Interviewer: The target is a restriction endonuclease from Pseudomonadota, and the sequence shown may be only one domain of it.
Target sequence: MPKKNTNARYRTEAFERQNGRCIYCDAQMWLGGALAQRAFGEAHGIRPRAARAFKATAEHLVPRQNGGRTDRDNIAAACRLCNMRRHRRKWQLTPEQFRAHVQRRLAAGRWR
Starting nanobody, numbered sequentially along the chain: EVQLVESGGGLVQAGGSLRLSCVASGITASLFFMAWYRQPPGNERDWVATIIGSTTNYADSVKGRFTVSRDNAKNTLYLQMNSLEPEDTATYYCWDVLRDIWGQGTLVTVSS

Predicted complex (target, then binder):
Amino acid sequence: MPKKNTNARYRTEAFERQNGRCIYCDAQMWLGGALAQRAFGEAHGIRPRAARAFKATAEHLVPRQNGGRTDRDNIAAACRLCNMRRHRRKWQLTPEQFRAHVQRRLAAGRWR
Amino acid sequence: EVQLVESGGGLVQAGGSLRLSCVASGITASLFFMAWYRQPPGNERDWVATIIGSTTNYADSVKGRFTVSRDNAKNTLYLQMNSLEPEDTATYYCWDVLRDIWGQGTLVTVSS
Repeated sequence: MPKKNTNARYRTEAFERQNGRCIYCDAQMWLGGALAQRAFGEAHGIRPRAARAFKATAEHLVPRQNGGRTDRDNIAAACRLCNMRRHRRKWQLTPEQFRAHVQRRLAAGRWR
Repeated sequence: EVQLVESGGGLVQAGGSLRLSCVASGITASLFFMAWYRQPPGNERDWVATIIGSTTNYADSVKGRFTVSRDNAKNTLYLQMNSLEPEDTATYYCWDVLRDIWGQGTLVTVSS
């Protein structure tokens, strides 16, 4: 159906446009099923469970709770960890603000 | 429908080289997220190499000897195999990870 496929389609388009890298932490991401998860883990020397944090997700730049729609212009690719942590926050950060936050935490060794 | 066809396998003496090709047909794919696997006789499939966008990764056993490349104009993924060893004897498979499609494989036999 168009709406569910649209979300995944825009995520995959963003994934390719972003050269497979998260818009927030710049980490290499992956897509697909269990075999892709294992392949990513092998390529990066991590266990498949640990690879889950690097799966690409559809990142709503304007969150749905703030009126964001599933439009190509509003969907980027972010790793599962960054997506989860951005949307777990009580106060909304813009994508740019959240990226700055993530990069600061990464530089301090405190993001992953 | 997308099909992957490997070719370039054959019999080669240890120390030799082969280039495997994986041609994608049926779509105008970018071959964005692709992998090479191999299955030695009587064993499970082992990861060989992955390419995501412009980033490549290799199994330790082939690093420095094997190189993955892509020619999008020809819809072809390549595996250049140099300094071949008898332990490289296997059926080699290409995998389109995003579409979860495998080729039928091409046999490489390395004699001592």
Nothing here was tested in the lab; the structures and every effect on binding are a model's predictions.

Interviewer: Round one is I52G/T55S. Had the designers chosen that pair, would the binder have held onto the target more firmly?

Designer: Both positions are in CDR2. In the parent sequence, I52 rests against the target's Q28, and T55 hydrogen-bonds to the target's R21. The answer is no: binding is predicted to be far less firm. The model can't settle on a reliable placement for the double variant, so there are no new contacts to read. Glycine has no side chain to offer Q28, which may be part of the problem, but the two swaps came together and can't be separated. The parent sequence stays as it is.

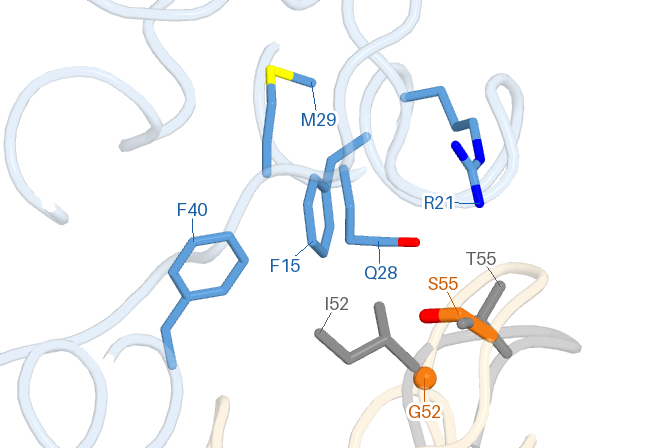
Close-up of I52G/T55S laid onto the earlier design's pose, with the old side chains in gray, the new ones in orange and target residues including R21 and Q28 in blue. In every panel, a dashed line is a polar contact in that particular model; some don't hold up in repeat predictions, and the text doesn't count them.

Interviewer: Same position, gentler change: I52V. Worth it?

Designer: I52 still has only that contact with the target's Q28. Probably yes; a plain gain in binding is predicted. V52 now rests on the target's F15 instead. Around it, the binder's F33 adds F15 and L31 to its contacts, and the side chain of Y37 hydrogen-bonds to the backbone of the target's L35. There are costs: F32 leaves G20, and S54 loses its hydrogen bonds to N19. Valine is slightly smaller than isoleucine, which may let its neighbors settle better. V52 joins the parent sequence.

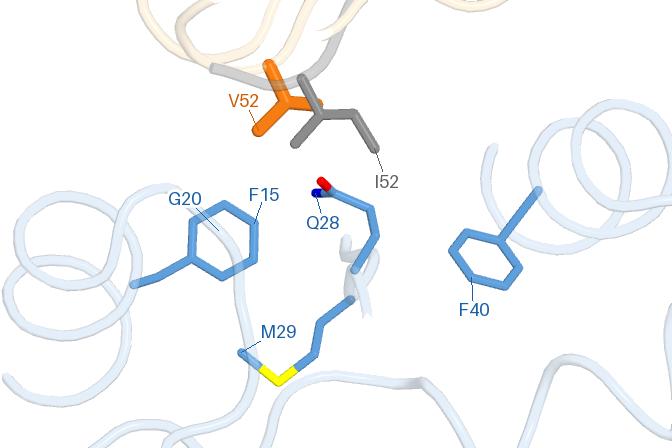
Close-up of I52V, with target residues including F15, G20 and Q28.

Interviewer: Now S30E/V52I, which puts the isoleucine back and adds a glutamate in CDR1. Should it be avoided?

Designer: In the parent sequence, S30 only grazes the target's E16, while V52 sits on F15. Yes, avoid it: binding is predicted to drop. I52 touches both F15 and Q28, and S54 regains a hydrogen bond to N19. But Y37 loses its bond to L35, W47 leaves the target's A39, and the backbone of D60 no longer bonds to E42. E30 finds no lasting partner. Undoing the previous swap could explain a drop by itself. Glutamate near the target's own E16 may also be unhelpful, since both are negative, but this round can't show that separately. V52 and S30 remain.

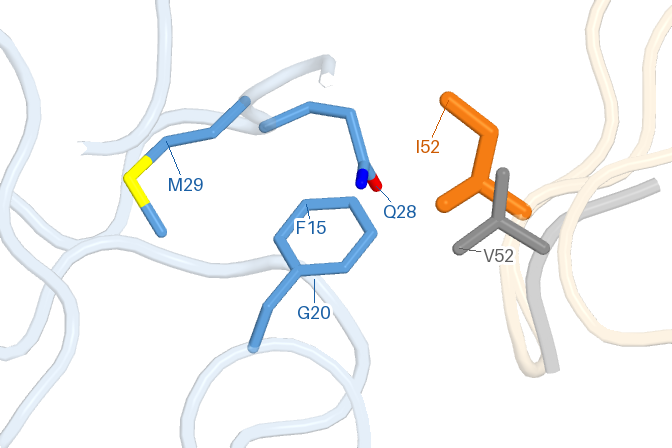
Close-up of V52I, with target residues including F15, G20 and Q28.

Interviewer: Next is F33Y/N57E, one swap in CDR1 and one in CDR2. Does it give better affinity for the target than the parent sequence has?

Designer: F33 packs against the target's F15, W30 and L31. N57 lies against A43. Yes, the predicted affinity is far better. Y33 keeps all three of its partners, and its side chain adds a hydrogen bond to the backbone of L31. E57 still touches A43, and it now reaches H44 with both packing and a hydrogen bond. Elsewhere, L98 picks up L31, while D60 moves away from the target's E42, another negative residue. Tyrosine keeps the aromatic ring and adds a polar group, which probably suits this spot. The credit still belongs to the pair, and both swaps are carried forward.

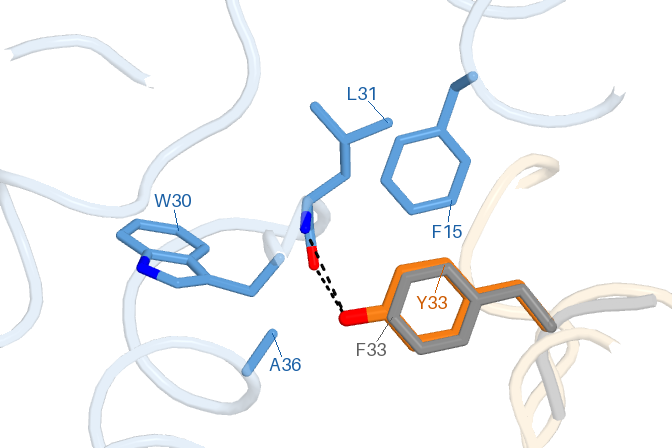
Close-up of F33Y, with target residues F15, W30, L31 and A36.

Interviewer: The same kind of change one position earlier, F32Y. Should I expect it to leave binding to the target intact, or change it?

Designer: F32, also in CDR1, packs on the target's F15, E16 and N19. Expect a change for the worse, and the predicted loss is large. Y32 keeps F15 and E16 but lets go of N19. One lost contact seems too little to explain a fall that size, so I'd call the cause unclear. F32 stays in the parent sequence.

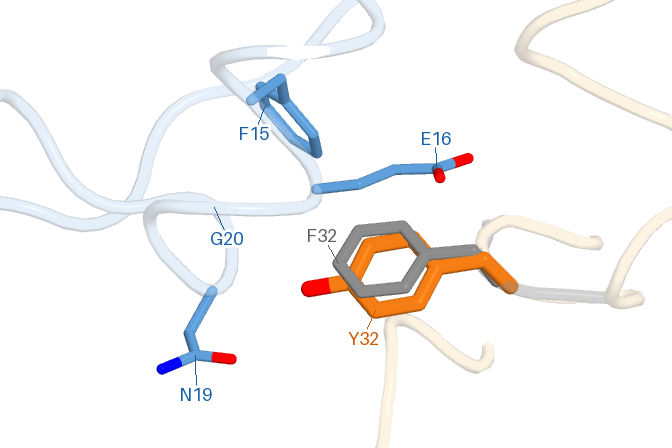
Close-up of F32Y, with target residues F15, E16, N19 and G20.

Interviewer: S54N/L98W pairs CDR2 with CDR3. Had the designers chosen it, would the binder have held on more firmly?

Designer: In the parent sequence, S54 hydrogen-bonds to the target's N19 through both its backbone and its side chain. L98 packs on T12, E16 and L31. No, the hold is predicted to be far weaker. N54 keeps only the backbone bond. W98 trades L31 for F15, and E57 loses its hydrogen bond to H44, although S30 gains one to E16. Tryptophan is much bulkier than leucine and may disturb the fit, but the pair doesn't prove which swap did the harm. Neither is kept.

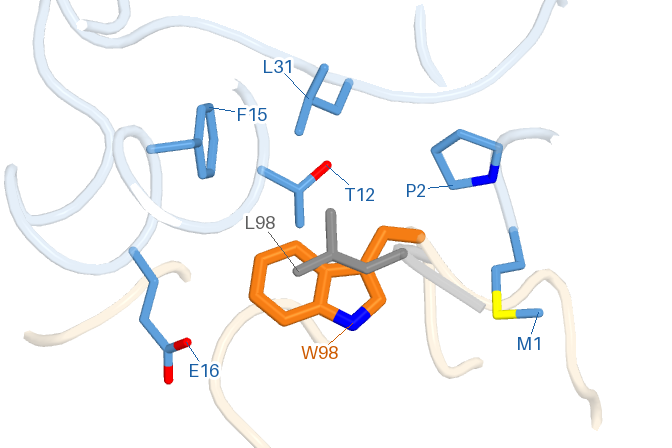
Close-up of L98W, with target residues including T12, F15, E16 and L31.

Interviewer: S54N comes back, this time with E57Y. Worth it?

Designer: S54 has those two bonds to the target's N19, and E57 packs on A43 and H44 while hydrogen-bonding to H44. Probably yes; a plain gain in binding is predicted. N54 has no lasting contact at all. Y57 stays against A43 and H44, and now also packs on Q28 and hydrogen-bonds to it. The larger aromatic side chain probably covers more of the target here, though the gain belongs to the pair. It also shows that N54 can sit in an improved design, so W98 looks the likelier culprit in the round before. N54 and Y57 both enter the parent sequence.

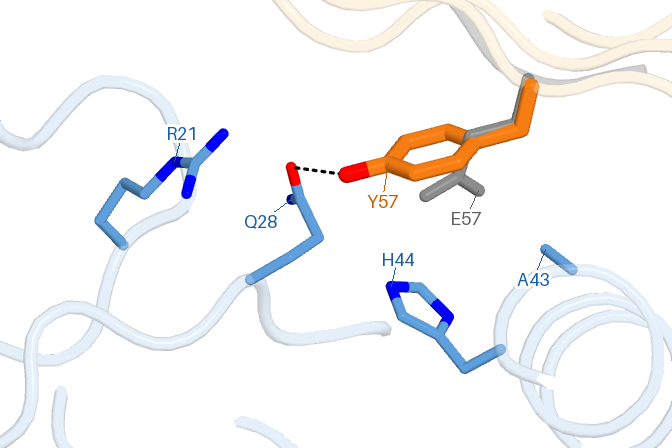
Close-up of E57Y, with target residues R21, Q28, A43 and H44.

Interviewer: Y57N/V97T, then: asparagine back at 57 and threonine in CDR3. Should it be avoided?

Designer: Y57 has its contacts with the target's Q28, A43 and H44, while V97 only skims L31 and G32. Yes, avoid it; binding is predicted to drop. N57 keeps the hydrogen bond to Q28 and the contact with A43, but loses H44. T97 touches its surroundings as lightly as valine did, and W95 comes off G32. The smaller side chain at 57 probably costs some contact, although V97T may contribute too. The parent sequence doesn't change.

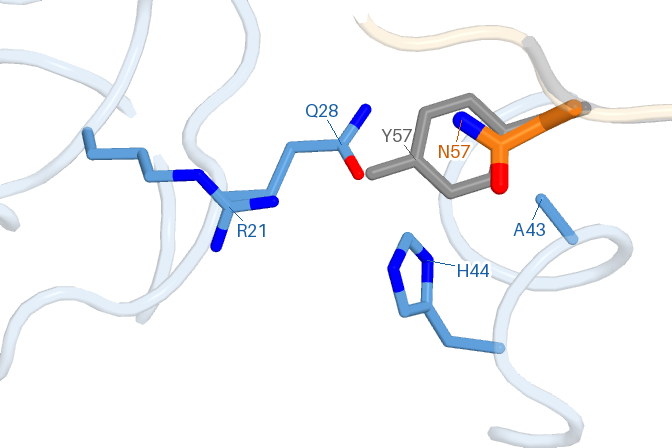
Close-up of Y57N, with target residues R21, Q28, A43 and H44.

Interviewer: Two charges in CDR1: S30D/Y33R. Does that give better affinity than the parent sequence has?

Designer: S30 now hydrogen-bonds to the target's E16. Y33 packs on F15, W30 and L31 and bonds to the backbone of L31. No, the predicted affinity is far poorer. The model finds no dependable way to dock this variant, so the new side chains can't be placed. A likely reason is that aspartate brings a negative charge close to the negative E16, while arginine puts a charge among mostly nonpolar neighbors. Which matters more is unknown. Both swaps are dropped.

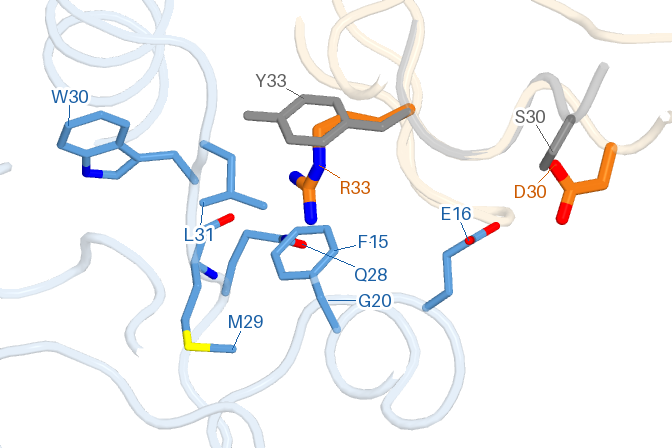
Close-up of S30D/Y33R laid onto the earlier design's pose, with target residues including F15, E16, W30 and L31.

Interviewer: What about F32L/Y33H? Should I expect binding to stay intact, or change?

Designer: F32 packs on the target's F15, E16 and N19, next to Y33 with its F15, W30 and L31 contacts and its bond to L31. Expect a change for the worse, a large one by prediction. Again no trustworthy pose comes out. Histidine is smaller and more polar than tyrosine, so it may suit that greasy surface less well, but leucine at 32 changed at the same time. The parent sequence keeps both aromatics.

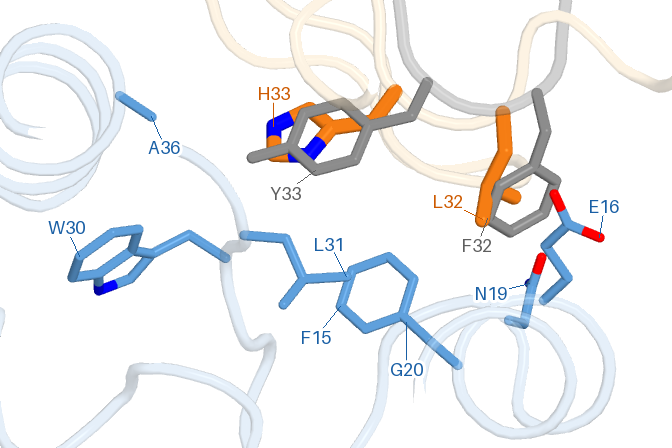
Close-up of F32L/Y33H, with target residues including F15, E16, N19, W30 and L31.

Interviewer: Y33K/Y57D changes both tyrosines. Would the binder have held on more firmly with that pair?

Designer: Y33 covers F15, W30 and L31 on the target, and Y57 covers Q28, A43 and H44. Each also makes a hydrogen bond, Y33 to the backbone of L31 and Y57 to Q28. No, far less firmly, according to the predictions. The docking is too uncertain to assign either new residue a contact. Two broad aromatic side chains give way to charged ones without rings, which probably removes much of the packing. The round can't divide the blame, and both tyrosines stay.

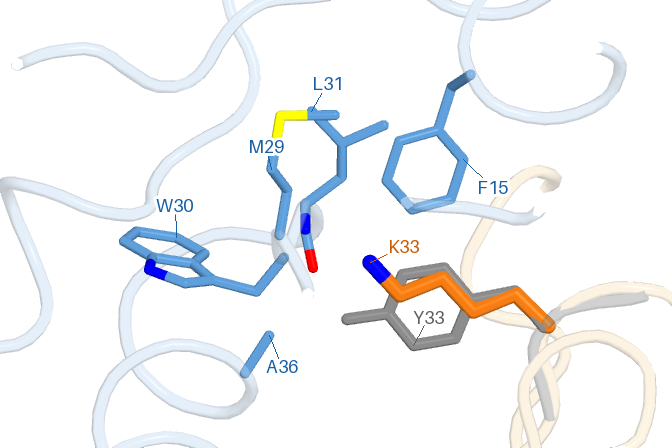
Close-up of Y33K laid onto the earlier design's pose, with target residues including F15, W30, L31 and A36.

Interviewer: Back to CDR3 with a single swap, L98P. Worth it?

Designer: L98 packs on the target's T12, E16 and L31. Not for binding; essentially no change is predicted. P98 keeps T12 and L31 but gives up E16, and W95 leaves G32. D60 regains a backbone hydrogen bond to the target's E42, which also brings two negative side chains near each other. Proline is still compact and nonpolar, which may be enough here. With no gain to bank, L98 stays.

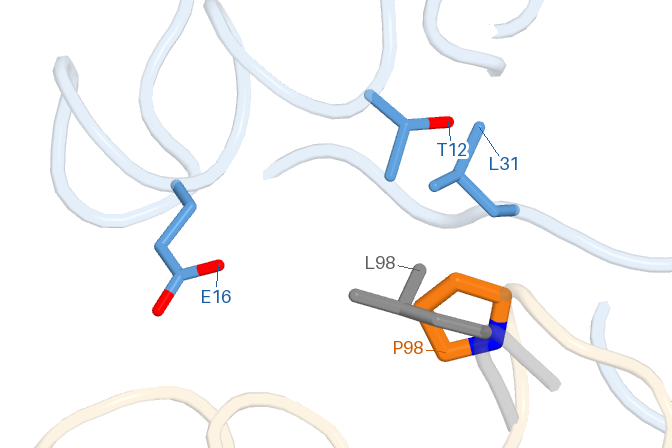
Close-up of L98P, with target residues T12, E16 and L31.

Interviewer: F32Y returns, paired with V97G. Should it be avoided?

Designer: F32 packs on F15, E16 and N19, and V97 skims L31 and G32. Not necessarily; the prediction is about neutral. Y32 keeps all three partners and adds a side-chain hydrogen bond to the backbone of the target's N19. G97 still brushes L31. Against that, Y57 loses Q28, and W95 swaps L35 for L31. Remember that F32Y looked very costly earlier, when 54 and 57 were S and E. The background has changed and so has the partner swap, and the contacts don't tell us which one matters. The parent sequence stands.

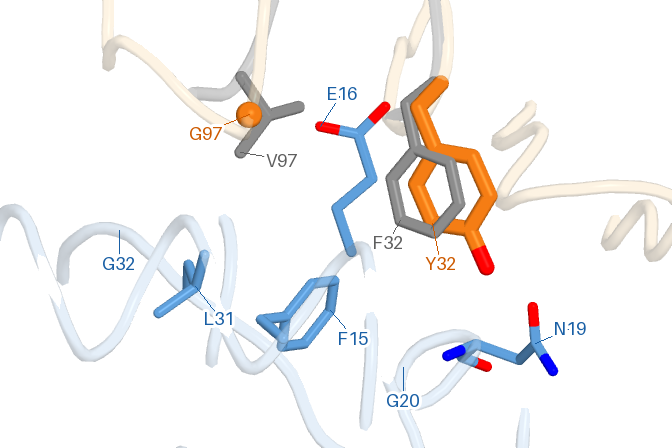
Close-up of F32Y/V97G, with target residues including F15, E16, N19, L31 and G32.

Interviewer: Y33L/V52R. Does it give better affinity than the parent sequence has?

Designer: Y33 holds F15, W30 and L31, and V52 packs on F15 and Q28. No, far poorer affinity is predicted. The binder docks in a different position, where L33 and R52 both pack on the target's A43 and R52 hydrogen-bonds to that residue's backbone. So the old contacts aren't just weakened; they're gone. Leucine lacks tyrosine's ring and hydroxyl, and arginine is large and charged where valine was small and nonpolar. Either could be responsible, and neither is kept.

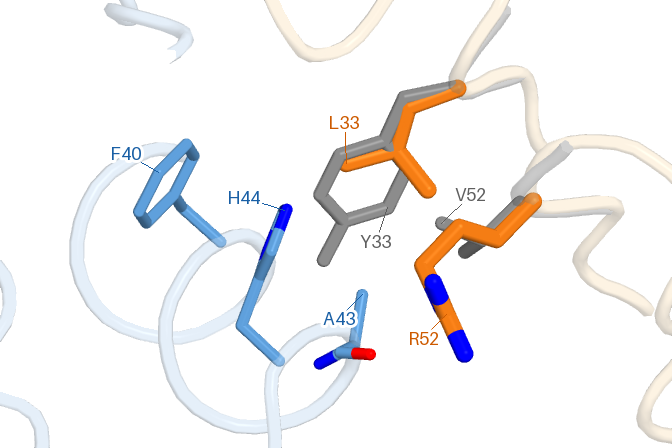
Close-up of Y33L/V52R with the old binder laid onto the new pose, showing target residues F40, A43 and H44.

Interviewer: A blunt test of position 32: F32G alone. Will binding stay intact, or change?

Designer: F32 packs on the target's F15, E16 and N19, and glycine has no side chain to do that. Leave it intact, says the prediction: about equal binding. G32 makes no lasting contact, and no other contact shifts. So in this background, the packing by F32 seems to add little, even though it looks respectable in the structure. F32 is kept because nothing was gained.

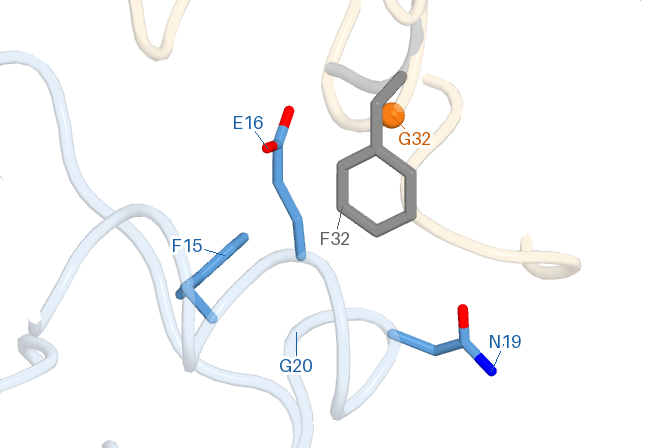
Close-up of F32G, with target residues F15, E16, N19 and G20.

Interviewer: Then F32G/Y57D, the same glycine plus an aspartate. Would the binder have held on more firmly?

Designer: F32 has the contacts I just gave, and Y57 packs on Q28, A43 and H44 with a hydrogen bond to Q28. No, far less firmly, by prediction. G32 just grazes E16, and D57 just grazes H44. Since F32G alone was neutral in this same parent sequence, the drop points to Y57D. Aspartate is short and has no ring, so it probably can't replace tyrosine's coverage. Y57 stays.

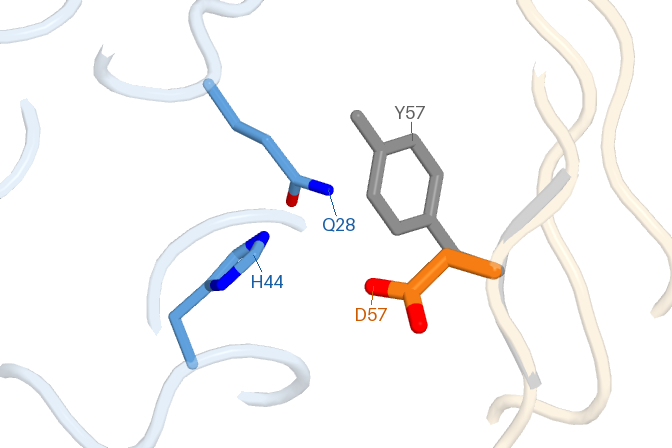
Close-up of Y57D with the old binder laid onto the new pose, showing target residues Q28 and H44.

Interviewer: V97R, a single swap in CDR3. Worth it?

Designer: V97 makes only light contact with the target's L31 and G32, so it might look free to change. Probably not, though; binding is predicted to fall a long way. The model loses any confident placement of the binder. Arginine is long and charged where a small nonpolar side chain sat, and that may be hard to accommodate. No partner swap clouds this one. V97 remains.

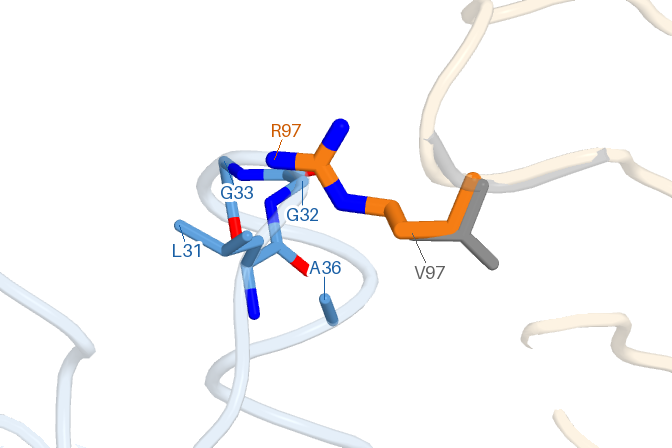
Close-up of V97R laid onto the earlier design's pose, with target residues L31, G32, G33 and A36.

Interviewer: And Y33L/V52Y: should that be avoided?

Designer: Y33 has its packing on F15, W30 and L31 and its bond to L31, and V52 packs on F15 and Q28. Yes, avoid it; a large drop in binding is predicted. There is no reliable pose, so no contacts can be assigned. Y33L removes an aromatic ring and V52Y adds one where a small side chain sat, and either could upset the fit. The parent sequence is unchanged.

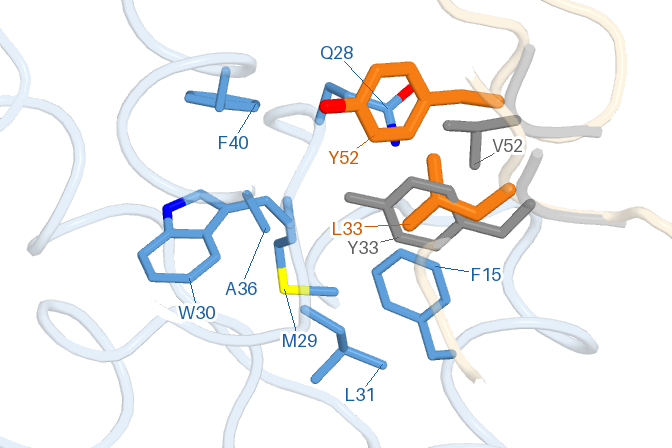
Close-up of Y33L/V52Y, with target residues including F15, Q28, W30 and L31.

Interviewer: So which design comes out on top?

Designer: The one reached with S54N/E57Y. It differs from the start by I52V, F33Y, S54N and N57Y, and it is predicted to bind far better than the starting nanobody.
Best design: EVQLVESGGGLVQAGGSLRLSCVASGITASLFYMAWYRQPPGNERDWVATIVGNTTYYADSVKGRFTVSRDNAKNTLYLQMNSLEPEDTATYYCWDVLRDIWGQGTLVTVSS

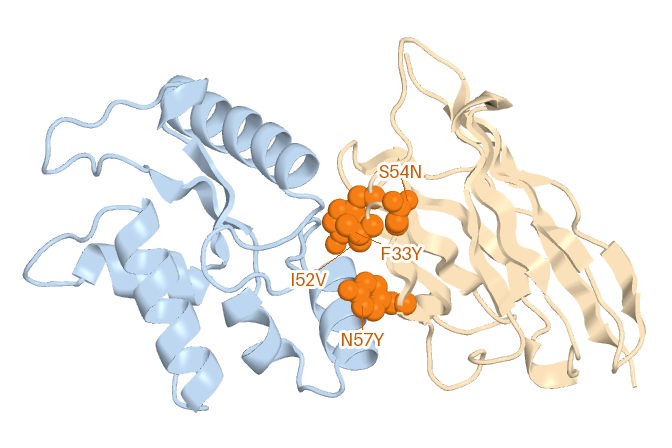
The whole final complex, with the target in pale blue, the binder in pale orange and the side chains that differ from the start as orange spheres.

Interviewer: What does this target want from a binder?

Designer: The predictions favor tyrosine at 33, against the target's F15, W30 and L31. Arginine, histidine, lysine and leucine there all came with large predicted losses, though always alongside another swap. At 52 they favor a small nonpolar side chain. Valine beats isoleucine, and glycine, arginine and tyrosine appeared only in pairs that did badly.

At 57 they favor a broad aromatic that reaches Q28, A43 and H44. Aspartate looks clearly poor, and asparagine came with a milder drop.

Interviewer: And CDR3?

Designer: Keep 98 compact and nonpolar: leucine and proline come out about equal, while tryptophan appeared in a pair that fared badly. Keep 97 small, and above all avoid arginine. W95, with W47 and Y37 from the framework, covers the stretch from G32 to A43, but no swap tested those three.

Interviewer: Where is there still doubt?

Designer: Position 32 tolerates glycine in the best design, yet tyrosine there was costly in an earlier background. At 30, acidic residues near the target's E16 look unwise, but both came in pairs. N54 arrived with a gain it may not have caused. The broad lesson is to put aromatics on the two main patches, a small nonpolar residue between them, and no stray charges.